The target was eS12, a protein of the eukaryotic small ribosomal subunit. The site combined a hydrophobic patch with acidic loops and a few flanking basic residues, and the binder was an antibody Fv.

Target sequence: MAEETSLVADKVPEPAVIDAVADAMPDSLEDALRIVLMKARETNGLICGLSEVTRALDRRTAHLCVLADDCEDEEYKKLVTALAKQNNIDLVSMDEREKLAQWAGLTRMAADGSVRKTLKCSCLAVRDFGERTKALDYLLSQLQ

Starting Fv: VH: QVQLTESGPGLVAPSQSLSITCTVSGFFLSLHSMHWVRQPPGKGLEWLVVIRSDGSTYYNSALKSRLSISKDNSKSQVFLKMNSLQTDDTAMYYCARLSGQGYWGQGTTLTVSS VL: DIELTQSPATLSVTPGDSVSLSCRASQSVDNKLHWYQQKSHESPRLLIKYAKTLASGIPSRFSGSGSGTDFTLSINSVETEDFGMYFCQQFKTKLPTFGGGTKLEIK

The predicted pose of the binder on its target:
């Protein structure tokens, strides 16, 4: 069990590239969500981790929560859903936790340096979107 | 608050085509996979097809030549088409969001008869 | 494709009996198996999630067990409203499949 245990994020595009993508009209709601999460990741606005997301929802420091349908912890899903509703935080469901983890940049490397797998990420919260962009505007317009 | 509602023609003659629509609410169709499942009278459930969030599709191999699925994310609608209908295609047709929570519509009956 | 084999096909019981329904998968599905109840002329109703977790609103007389390839749905003290069809469904792969069903009927 000697593999490096640190998470290695996907290569983060340069800020100018992220800004240009975020200022274009997204192709879909999925694209808008992915871009917004990438932008938030760049500015340390993503909250990952089950207890940290729960805390952010409870304290109302999160503006958006994304929850994967295939999260196996049903009690956690109930808790997150209730906290988001109670505190009027937008909650978006999506189908796959591996897709969510990829957008959050959670990647596990094998000892030989190859990408072994993307860690599963069941829930994310966004505390800071960064600057307002067309992608963010589109996403927020769909959440109403 | 998740709702799925199927609508279809009810009665169709043999050799014709089926078109049925699933309208969803309470979630974003662009972020989920949607399935069609049918159930002949008195029989079990037969999975037909999935359209995934990205639009990719997978079909029941026995029926693939006759099935197509599509969706309109902006209208929150999923469409099923089946060609060359025969009497043994008579069944209740359900749309479903099957991952995680298992949400089903109430179904729409298709009868294939002369 | 992952085949699910349910047994028995029909189970005749008297209210108050306790029963077990079997679902066997052709290859491991880990815990990615749901149980559904379907009463006459209704859509399937989610009963057990992830092999063992009761769905919202489901009475505690229902329970699920197993993992991998062998799964069991148990009903402790069957009530008259429990008669109907029971299906297992796997979602380990992107091509979900259903078992053939077990009919629970009054003796």
């Amino acid at each position: 069990m000697a593999e490096e245990t640190s998470l290695v994020a996907d290569k983060v595009p340069e800020p100018a590239v992220i800004d240009a993508v975020a200022d274009a009209m997204p192709d879909s709601l999925e694209d808008a969500l992915r871009i917004v999460l990438m932008k938030a990741r760049e500015t340390n606005g993503l909250i990952c981790g089950l207890s940290e997301v729960t805390r952010a929802l409870d304290r109302r420091t999160a503006h958006l929560c994304v929850l994967a349908d295939d999260c196996e912890d049903e009690e956690y899903k109930k808790l997150v859903t209730a906290l988001a509703k109670q505190n009027n935080i937008d909650l978006v469901s999506m189908d796959e936790r591996e897709k969510l983890a990829q957008w959050a940049g959670l990647t596990r490397m094998a000892a030989d340096g190859s990408v072994r797998k993307t860690l599963k990420c069941s829930c994310l919260a966004v505390r800071d979107f960064g600057e307002r962009t067309k992608a963010l505007d589109y996403l927020l317009s769909q959440l109403q | 608050q998740v709702q799925l509602t199927e609508s279809g023609p009810g009665l169709v003659a043999p050799s014709q085509s089926l078109s049925i629509t699933c309208t969803v609410s309470g979630f974003f169709l662009s972020l989920h996979s949607m399935h069609w499942v049918r159930q002949p009278p008195g029989k079990g459930l037969e999975w037909l097809v999935v359209i995934r969030s990205d639009g990719s599709t997978y079909y029941n191999s026995a029926l693939k030549s006759r099935l197509s699925i599509s969706k309109d994310n902006s209208k929150s609608q999923v469409f099923l088409k089946m060609n060359s209908l025969q009497t043994d295609d008579t069944a209740m047709y359900y749309c479903a969001r099957l991952s995680g929570q298992g949400y089903w519509g109430q179904g729409t009956t298709l009868t294939v008869s002369s | 494709d992952i085949e699910l084999t349910q047994s028995p096909a029909t189970l005749s019981v008297t209210p108050g009996d306790s029963v077990s329904l079997s679902c066997r998968a052709s290859q491991s599905v880990d815990n990615k198996l749901h149980w559904y109840q379907q009463k006459s002329h209704e859509s399937p109703r989610l009963l057990i999630k992830y092999a063992k977790t009761l769905a919202s609103g489901i009475p505690s007389r229902f329970s699920g067990s197993g993992s991998g390839t062998d799964f069991t749905l148990s009903i402790n003290s069957v009530e008259t409203e429990d008669f109907g069809m029971y299906f297992c469904q796997q979602f380990k792969t992107k091509l979900p499949t259903f078992g053939g069903g077990t009919k629970l009927e009054i003796k």

Numbering runs sequentially along each chain. Antibody residues are marked heavy or light, and all others belong to the target. Every structure and effect described here was computed, and none was measured.

At the start, heavy F28 and heavy L31 covered the patch around L29, L33, M94 and L143. Heavy R97 paired with D69, heavy R52 with E96, and light K49 with E74.

## Design 1: light 55

The first mutation was A to D at position 55, in CDR-L2, and predicted affinity rose. The alanine had made no steady contact, and the aspartate sat near the like-charged E74, which does not explain a gain. The benefit may have been indirect, since heavy S99 gained a hydrogen bond to the D95 backbone and heavy Q101 settled against D69. This became the working design.

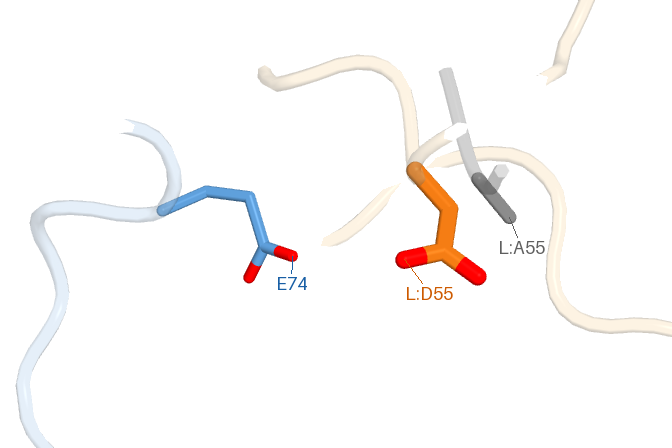
Light A to D at position 55 beside E74, with the old side chain in gray, the new one in orange and target residues in blue. Each close-up shows one of several predicted models, with close polar atoms joined by dashes; some don't hold up in repeat predictions, and the text doesn't count them.

## Design 2: heavy 100 and light 56

Heavy G to L at position 100, with light S to T at position 56, scored far below the working design. The CDR-H3 glycine had only grazed D69, D70 and K77, whereas leucine pressed on D70 and E72. Hydrogen bonds shifted, and both contacts gained in design 1 disappeared. The threonine hardly reached the target, so a greasy side chain crowding the acidic loop was the likelier culprit. Neither mutation was kept.

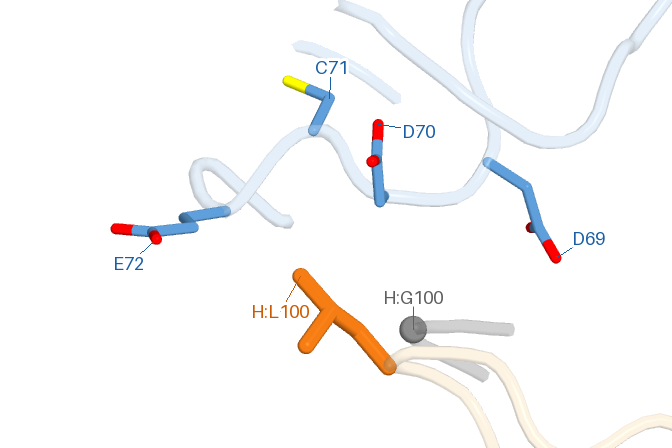
Heavy G to L at position 100, with D69, D70, C71 and E72.

## Design 3: heavy 31 and 99

With heavy L to W at position 31 and S to N at position 99, predicted affinity fell sharply. In CDR-H1, tryptophan kept leucine's backbone bond to D95, left E30 and reached further, to V92, W103 and L139. The CDR-H3 asparagine kept serine's bond to the D95 backbone but not its packing. Hydrogen bonds from heavy S53 to E30 and light N31 to E72 were lost. The large ring may have nudged the Fv out of position, and the pair was dropped.

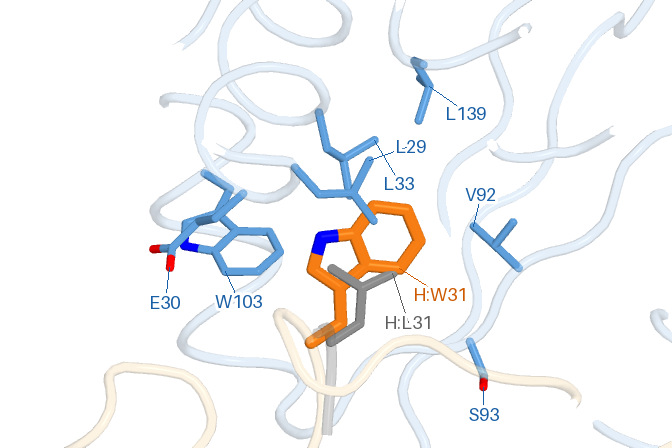
Heavy L to W at position 31, among L29, E30, L33, V92, S93, W103 and L139.

## Design 4: light 55 and 56

The calculation disfavored light D to G at position 55 combined with S to Y at position 56. Tyrosine lay against K78, which serine had only brushed, and glycine made no steady contact. Heavy Q101 came off D69, and light N31 lost its bond to E72. Removing the aspartate may have undone its earlier benefit, although the tyrosine could also have been responsible. The working design stayed as it was.

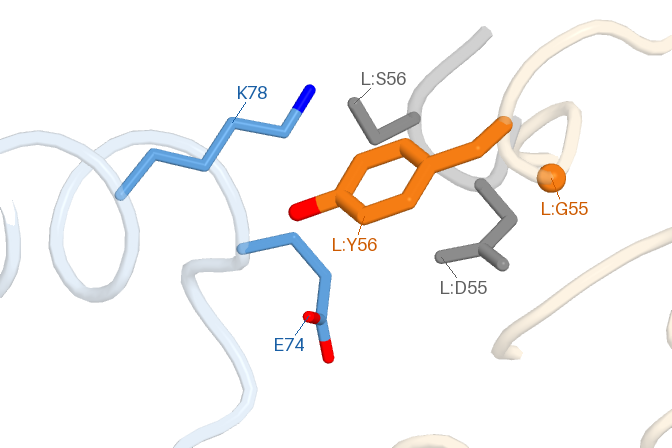
Light D to G at position 55 and S to Y at position 56, near E74 and K78.

## Design 5: light 55

Light D to E at position 55 left predicted affinity essentially unchanged. Glutamate was no longer close to E74 and found no steady partner. Either acid seemed acceptable here, consistent with an indirect role, and aspartate stayed.

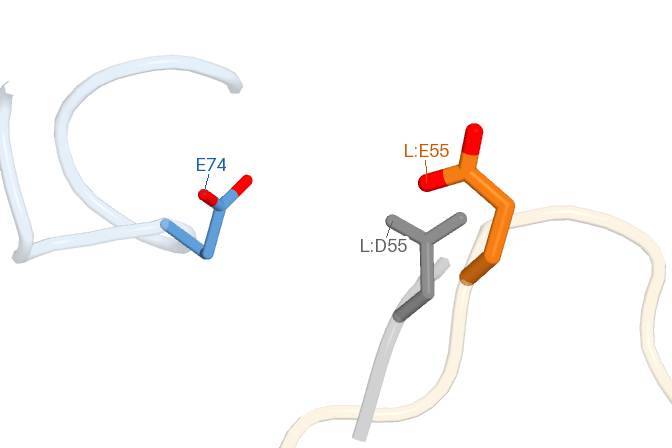
Light D to E at position 55, with E74.

## Design 6: heavy 31 and 97

Heavy L to Y at position 31 came with R to V at position 97, and the predicted effect was strongly negative. The complex could not be modelled with confidence, so there were no new contacts to read. Valine could not replace the CDR-H3 arginine's salt bridge to D69, and tyrosine may have been too bulky for leucine's place on the patch. Both were discarded.

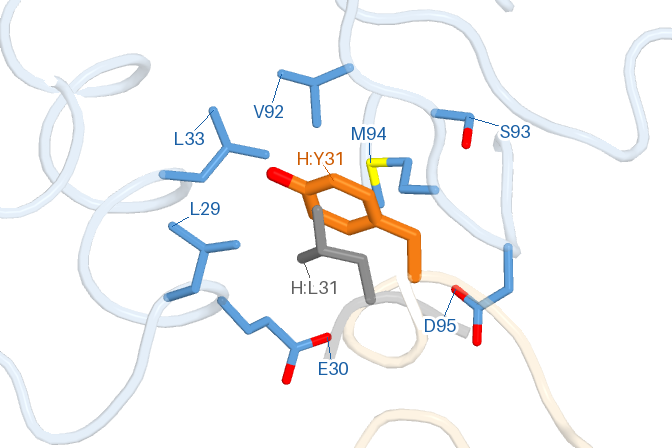
Heavy L to Y at position 31, laid onto the earlier design's pose, with L29, E30, L33 and V92 through D95.

## Design 7: heavy 52 and 99

Heavy R to K at position 52, together with S to N at position 99, scored above the working design. The CDR-H2 lysine preserved the salt bridge to E96. Asparagine retained serine's packing and backbone bond at D95 and added a bond to its side chain, while light N31 lost its bond to E72. The extra bond may have helped, but neither mutation was tested alone. The result also pointed to tryptophan as the problem in design 3. Both mutations were carried forward.

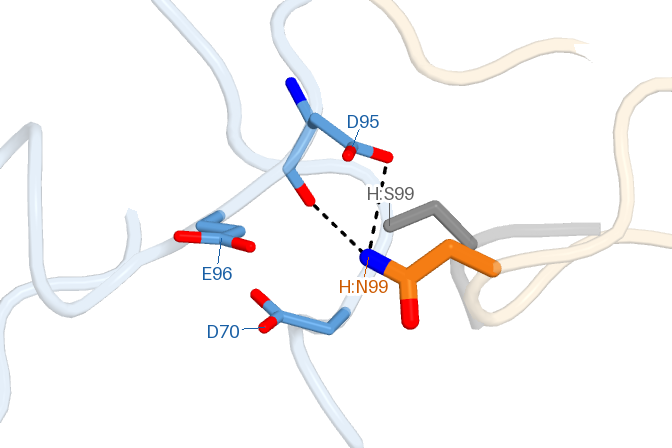
Heavy S to N at position 99, with D70, D95 and E96.

## Design 8: heavy 30 and 101

Predicted affinity was higher with heavy S to A at position 30 and Q to E at position 101. Alanine, like serine, only skimmed L29 and E30. The CDR-H3 glutamate still rested on D69 and formed a salt bridge with K77, which plausibly outweighed the nearby negative charges of D69 and E74. Light N31 also regained its bond to E72, and light Y50 bonded to the D70 backbone. Both mutations joined the working design.

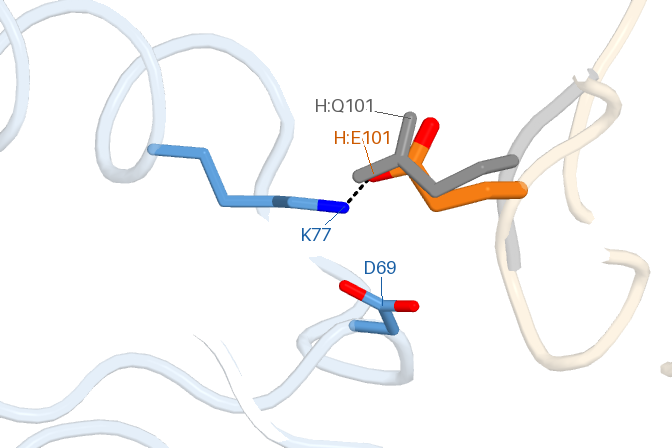
Heavy Q to E at position 101, with D69 and K77.

## Design 9: heavy 27 and 97

Heavy F to S at position 27 plus R to Y at position 97 gave lower predicted affinity. Position 27 made only glancing contact with S93 either way, but tyrosine gave up the D69 salt bridge and found nothing in its place. That lost charge pair was the simplest explanation, though the phenylalanine may also have supported CDR-H1. Neither was retained.

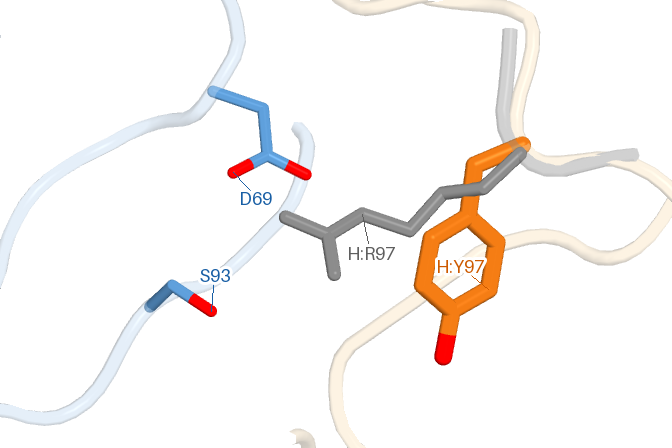
Heavy R to Y at position 97, with D69 and S93.

## Design 10: heavy 33 and 99

Heavy S to G at position 33 and N to G at position 99 scored about level with the working design. Both original residues had hydrogen-bonded to D95, and the glycines lost those bonds. Such bonds may be worth little more than the bonds to water they replace, which cautions against crediting asparagine alone for design 7. The glycines were not adopted.

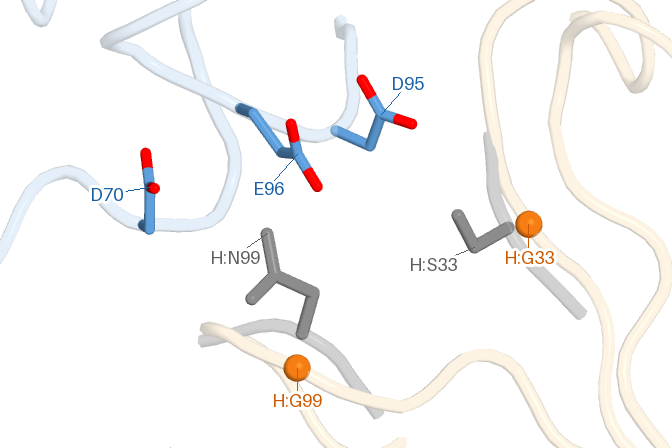
Heavy S to G at position 33 and N to G at position 99, near D70, D95 and E96.

## Design 11: light 31

The predicted effect of light N to K at position 31, in CDR-L1, was neutral. The bond to E72 vanished, as did the backbone bond from heavy S33 to D95, and lysine formed no steady salt bridge. The E72 bond appeared dispensable, but the working design kept its asparagine.

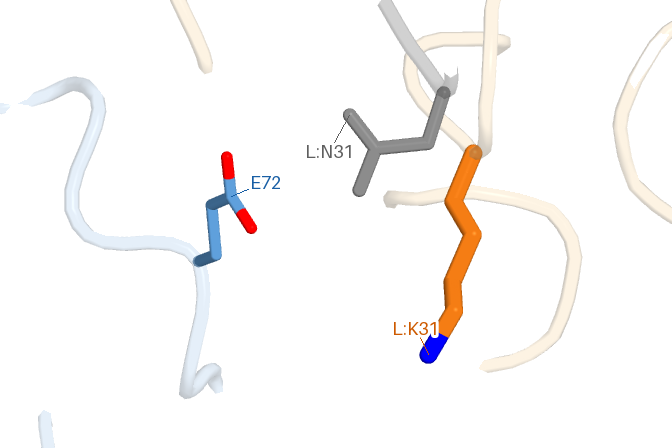
Light N to K at position 31, beside E72.

## Design 12: light 50

Light Y to W at position 50 was neither favored nor disfavored by the calculation. In CDR-L2, tryptophan extended tyrosine's contact with D70 and E72 to C71 and E74, and traded the D70 backbone bond for one to E74. Covering more of this polar surface apparently earned nothing, so tyrosine remained.

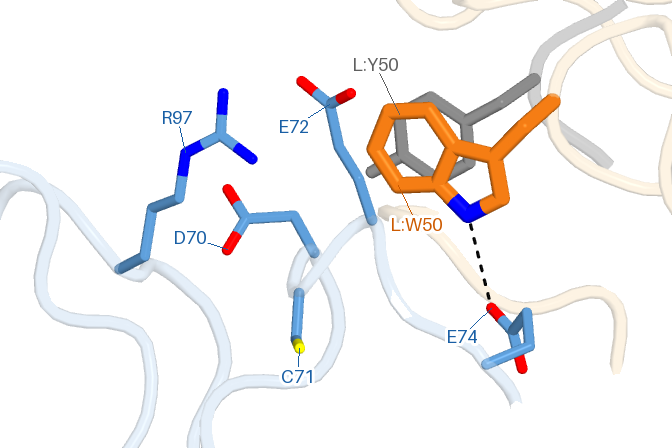
Light Y to W at position 50, with D70, C71, E72, E74 and the target's R97.

## Design 13: heavy 99 and 101

For heavy N to Y at position 99 with E to K at position 101, predicted affinity fell steeply. Tyrosine lay on D95 and E96 without asparagine's hydrogen bonds. Lysine lost the K77 salt bridge and scarcely met D69, and light T53 came off E74. Since glycine had been tolerated at heavy 99, the missing hydrogen bonds were a less likely cause than the ring's bulk or the charge reversal. The pair was rejected.

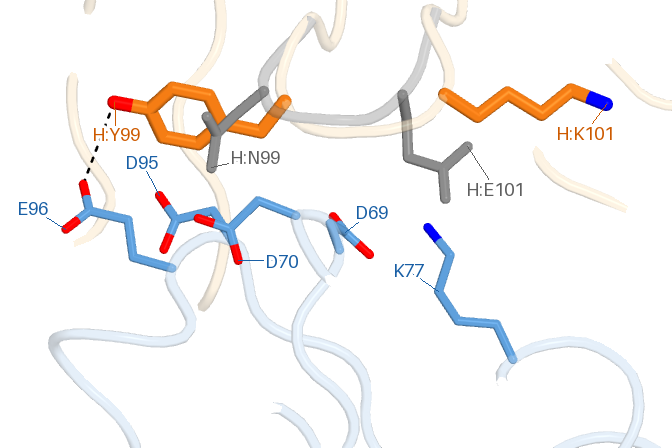
Heavy N to Y at position 99 and E to K at position 101, with D69, D70, K77, D95 and E96.

## Design 14: light 50

Predicted affinity held steady after light Y to V at position 50. Valine left D70 and E72 and touched E74 instead. The light L54 backbone gained a bond to K78, while light N31 lost its bond to E72 and heavy S33 its backbone bond to D95. An aromatic ring seemed optional here, though tyrosine was kept.

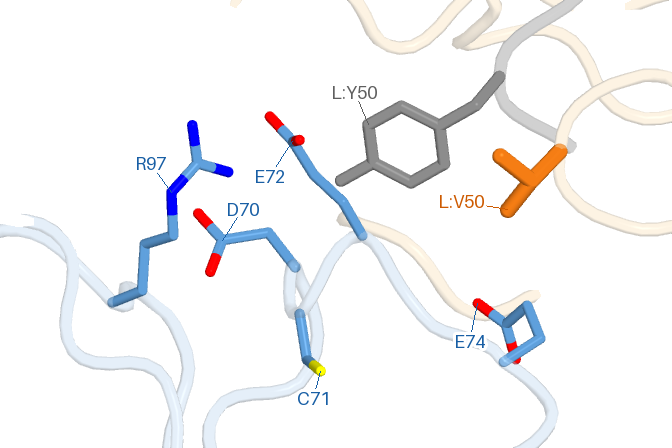
Light Y to V at position 50, with D70, C71, E72, E74 and the target's R97.

## Design 15: light 49

Light K to R at framework position 49 made no real difference to predicted affinity. Arginine reproduced lysine's packing and salt bridge with E74, along with its closeness to the like-charged K77. The two bases looked interchangeable, and lysine stayed.

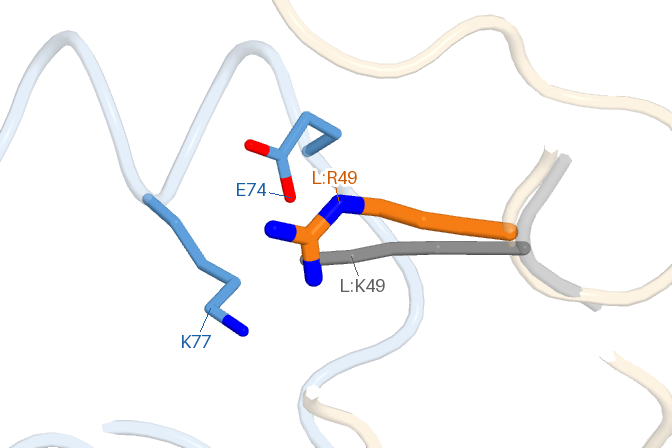
Light K to R at position 49, with E74 and K77.

## Design 16: heavy 33

Heavy S to D at position 33, in CDR-H1, scored below the working design. Serine's hydrogen bonds to D95 gave way to a carboxylate lying against D95 and close to E96, although heavy H32 picked up a bond to D95. Glycine had been tolerated here, so repulsion was a likelier cause than the lost bonds. Serine was retained.

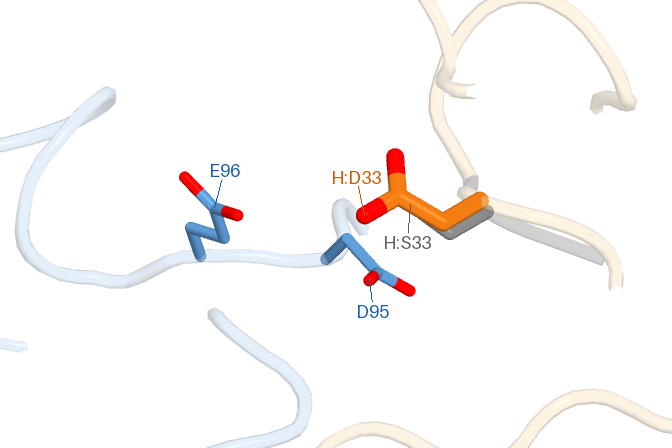
Heavy S to D at position 33, beside D95 and E96.

## Design 17: heavy 53 and 99

Heavy S to K at position 53 with N to H at position 99 was disfavored by the calculation. The CDR-H2 lysine exchanged serine's bonds to E30 and K99 for salt bridges with D95 and E96. Histidine still touched D95 but bonded to D70 instead. The new charge pairs do not explain a decline, though either larger side chain may have fitted poorly. Neither was carried forward.

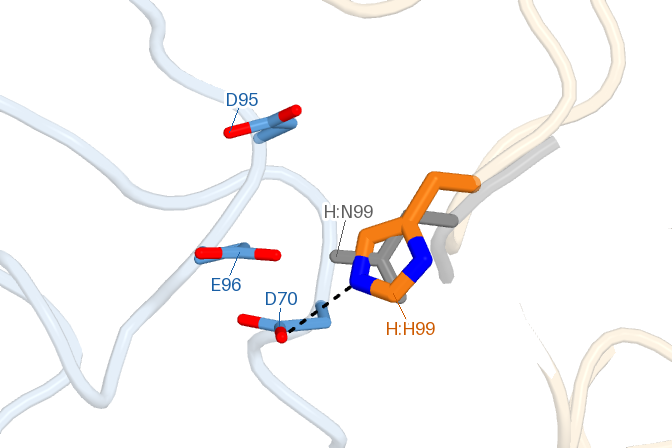
Heavy N to H at position 99, with D70, D95 and E96.

## The resulting antibody

Design 8 was the best overall, with a confidently modelled interface and predicted affinity far above the start. It carried light A to D at position 55, and heavy S to A at position 30, R to K at position 52, S to N at position 99 and Q to E at position 101.

Final Fv: VH: QVQLTESGPGLVAPSQSLSITCTVSGFFLALHSMHWVRQPPGKGLEWLVVIKSDGSTYYNSALKSRLSISKDNSKSQVFLKMNSLQTDDTAMYYCARLNGEGYWGQGTTLTVSS VL: DIELTQSPATLSVTPGDSVSLSCRASQSVDNKLHWYQQKSHESPRLLIKYAKTLDSGIPSRFSGSGSGTDFTLSINSVETEDFGMYFCQQFKTKLPTFGGGTKLEIK

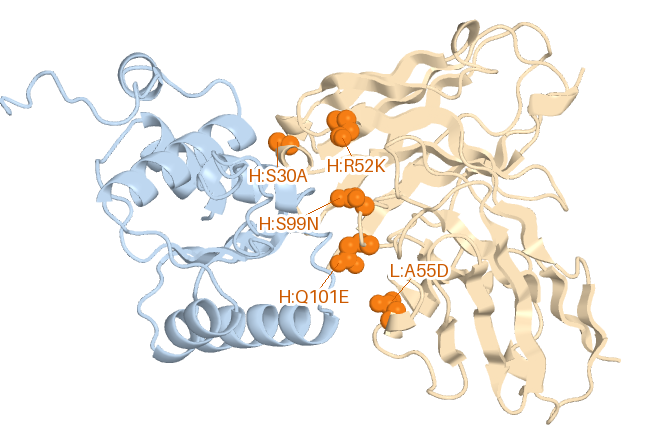
The whole final complex, with the target in pale blue, the binder in pale orange and side chains that differ from the start as orange spheres.

## What this target wants

The predictions favored leucine at heavy 31 on the hydrophobic patch, where both designs with aromatic replacements fared badly. Heavy F28 covered the rest of the patch and heavy H32 bonded to D69 and S93, though neither was varied.

Around that core, they favored specific charge pairs: arginine at heavy 97 for D69, a base at heavy 52 for E96, either lysine or arginine at light 49 for E74, and glutamate at heavy 101 for K77. An acid at light 55 also helped, probably indirectly.

Near the acidic loops, the calculations preferred small, uncharged residues: serine or glycine at heavy 33, serine at heavy 53, asparagine or glycine at heavy 99, and glycine at heavy 100. Light 31 and light 50 were forgiving. They argued against an acid facing D95 and, from paired mutations only, against bulk at heavy 99 or 100 and lysine at heavy 53 or 101. Extra contacts alone did not reliably raise predicted affinity.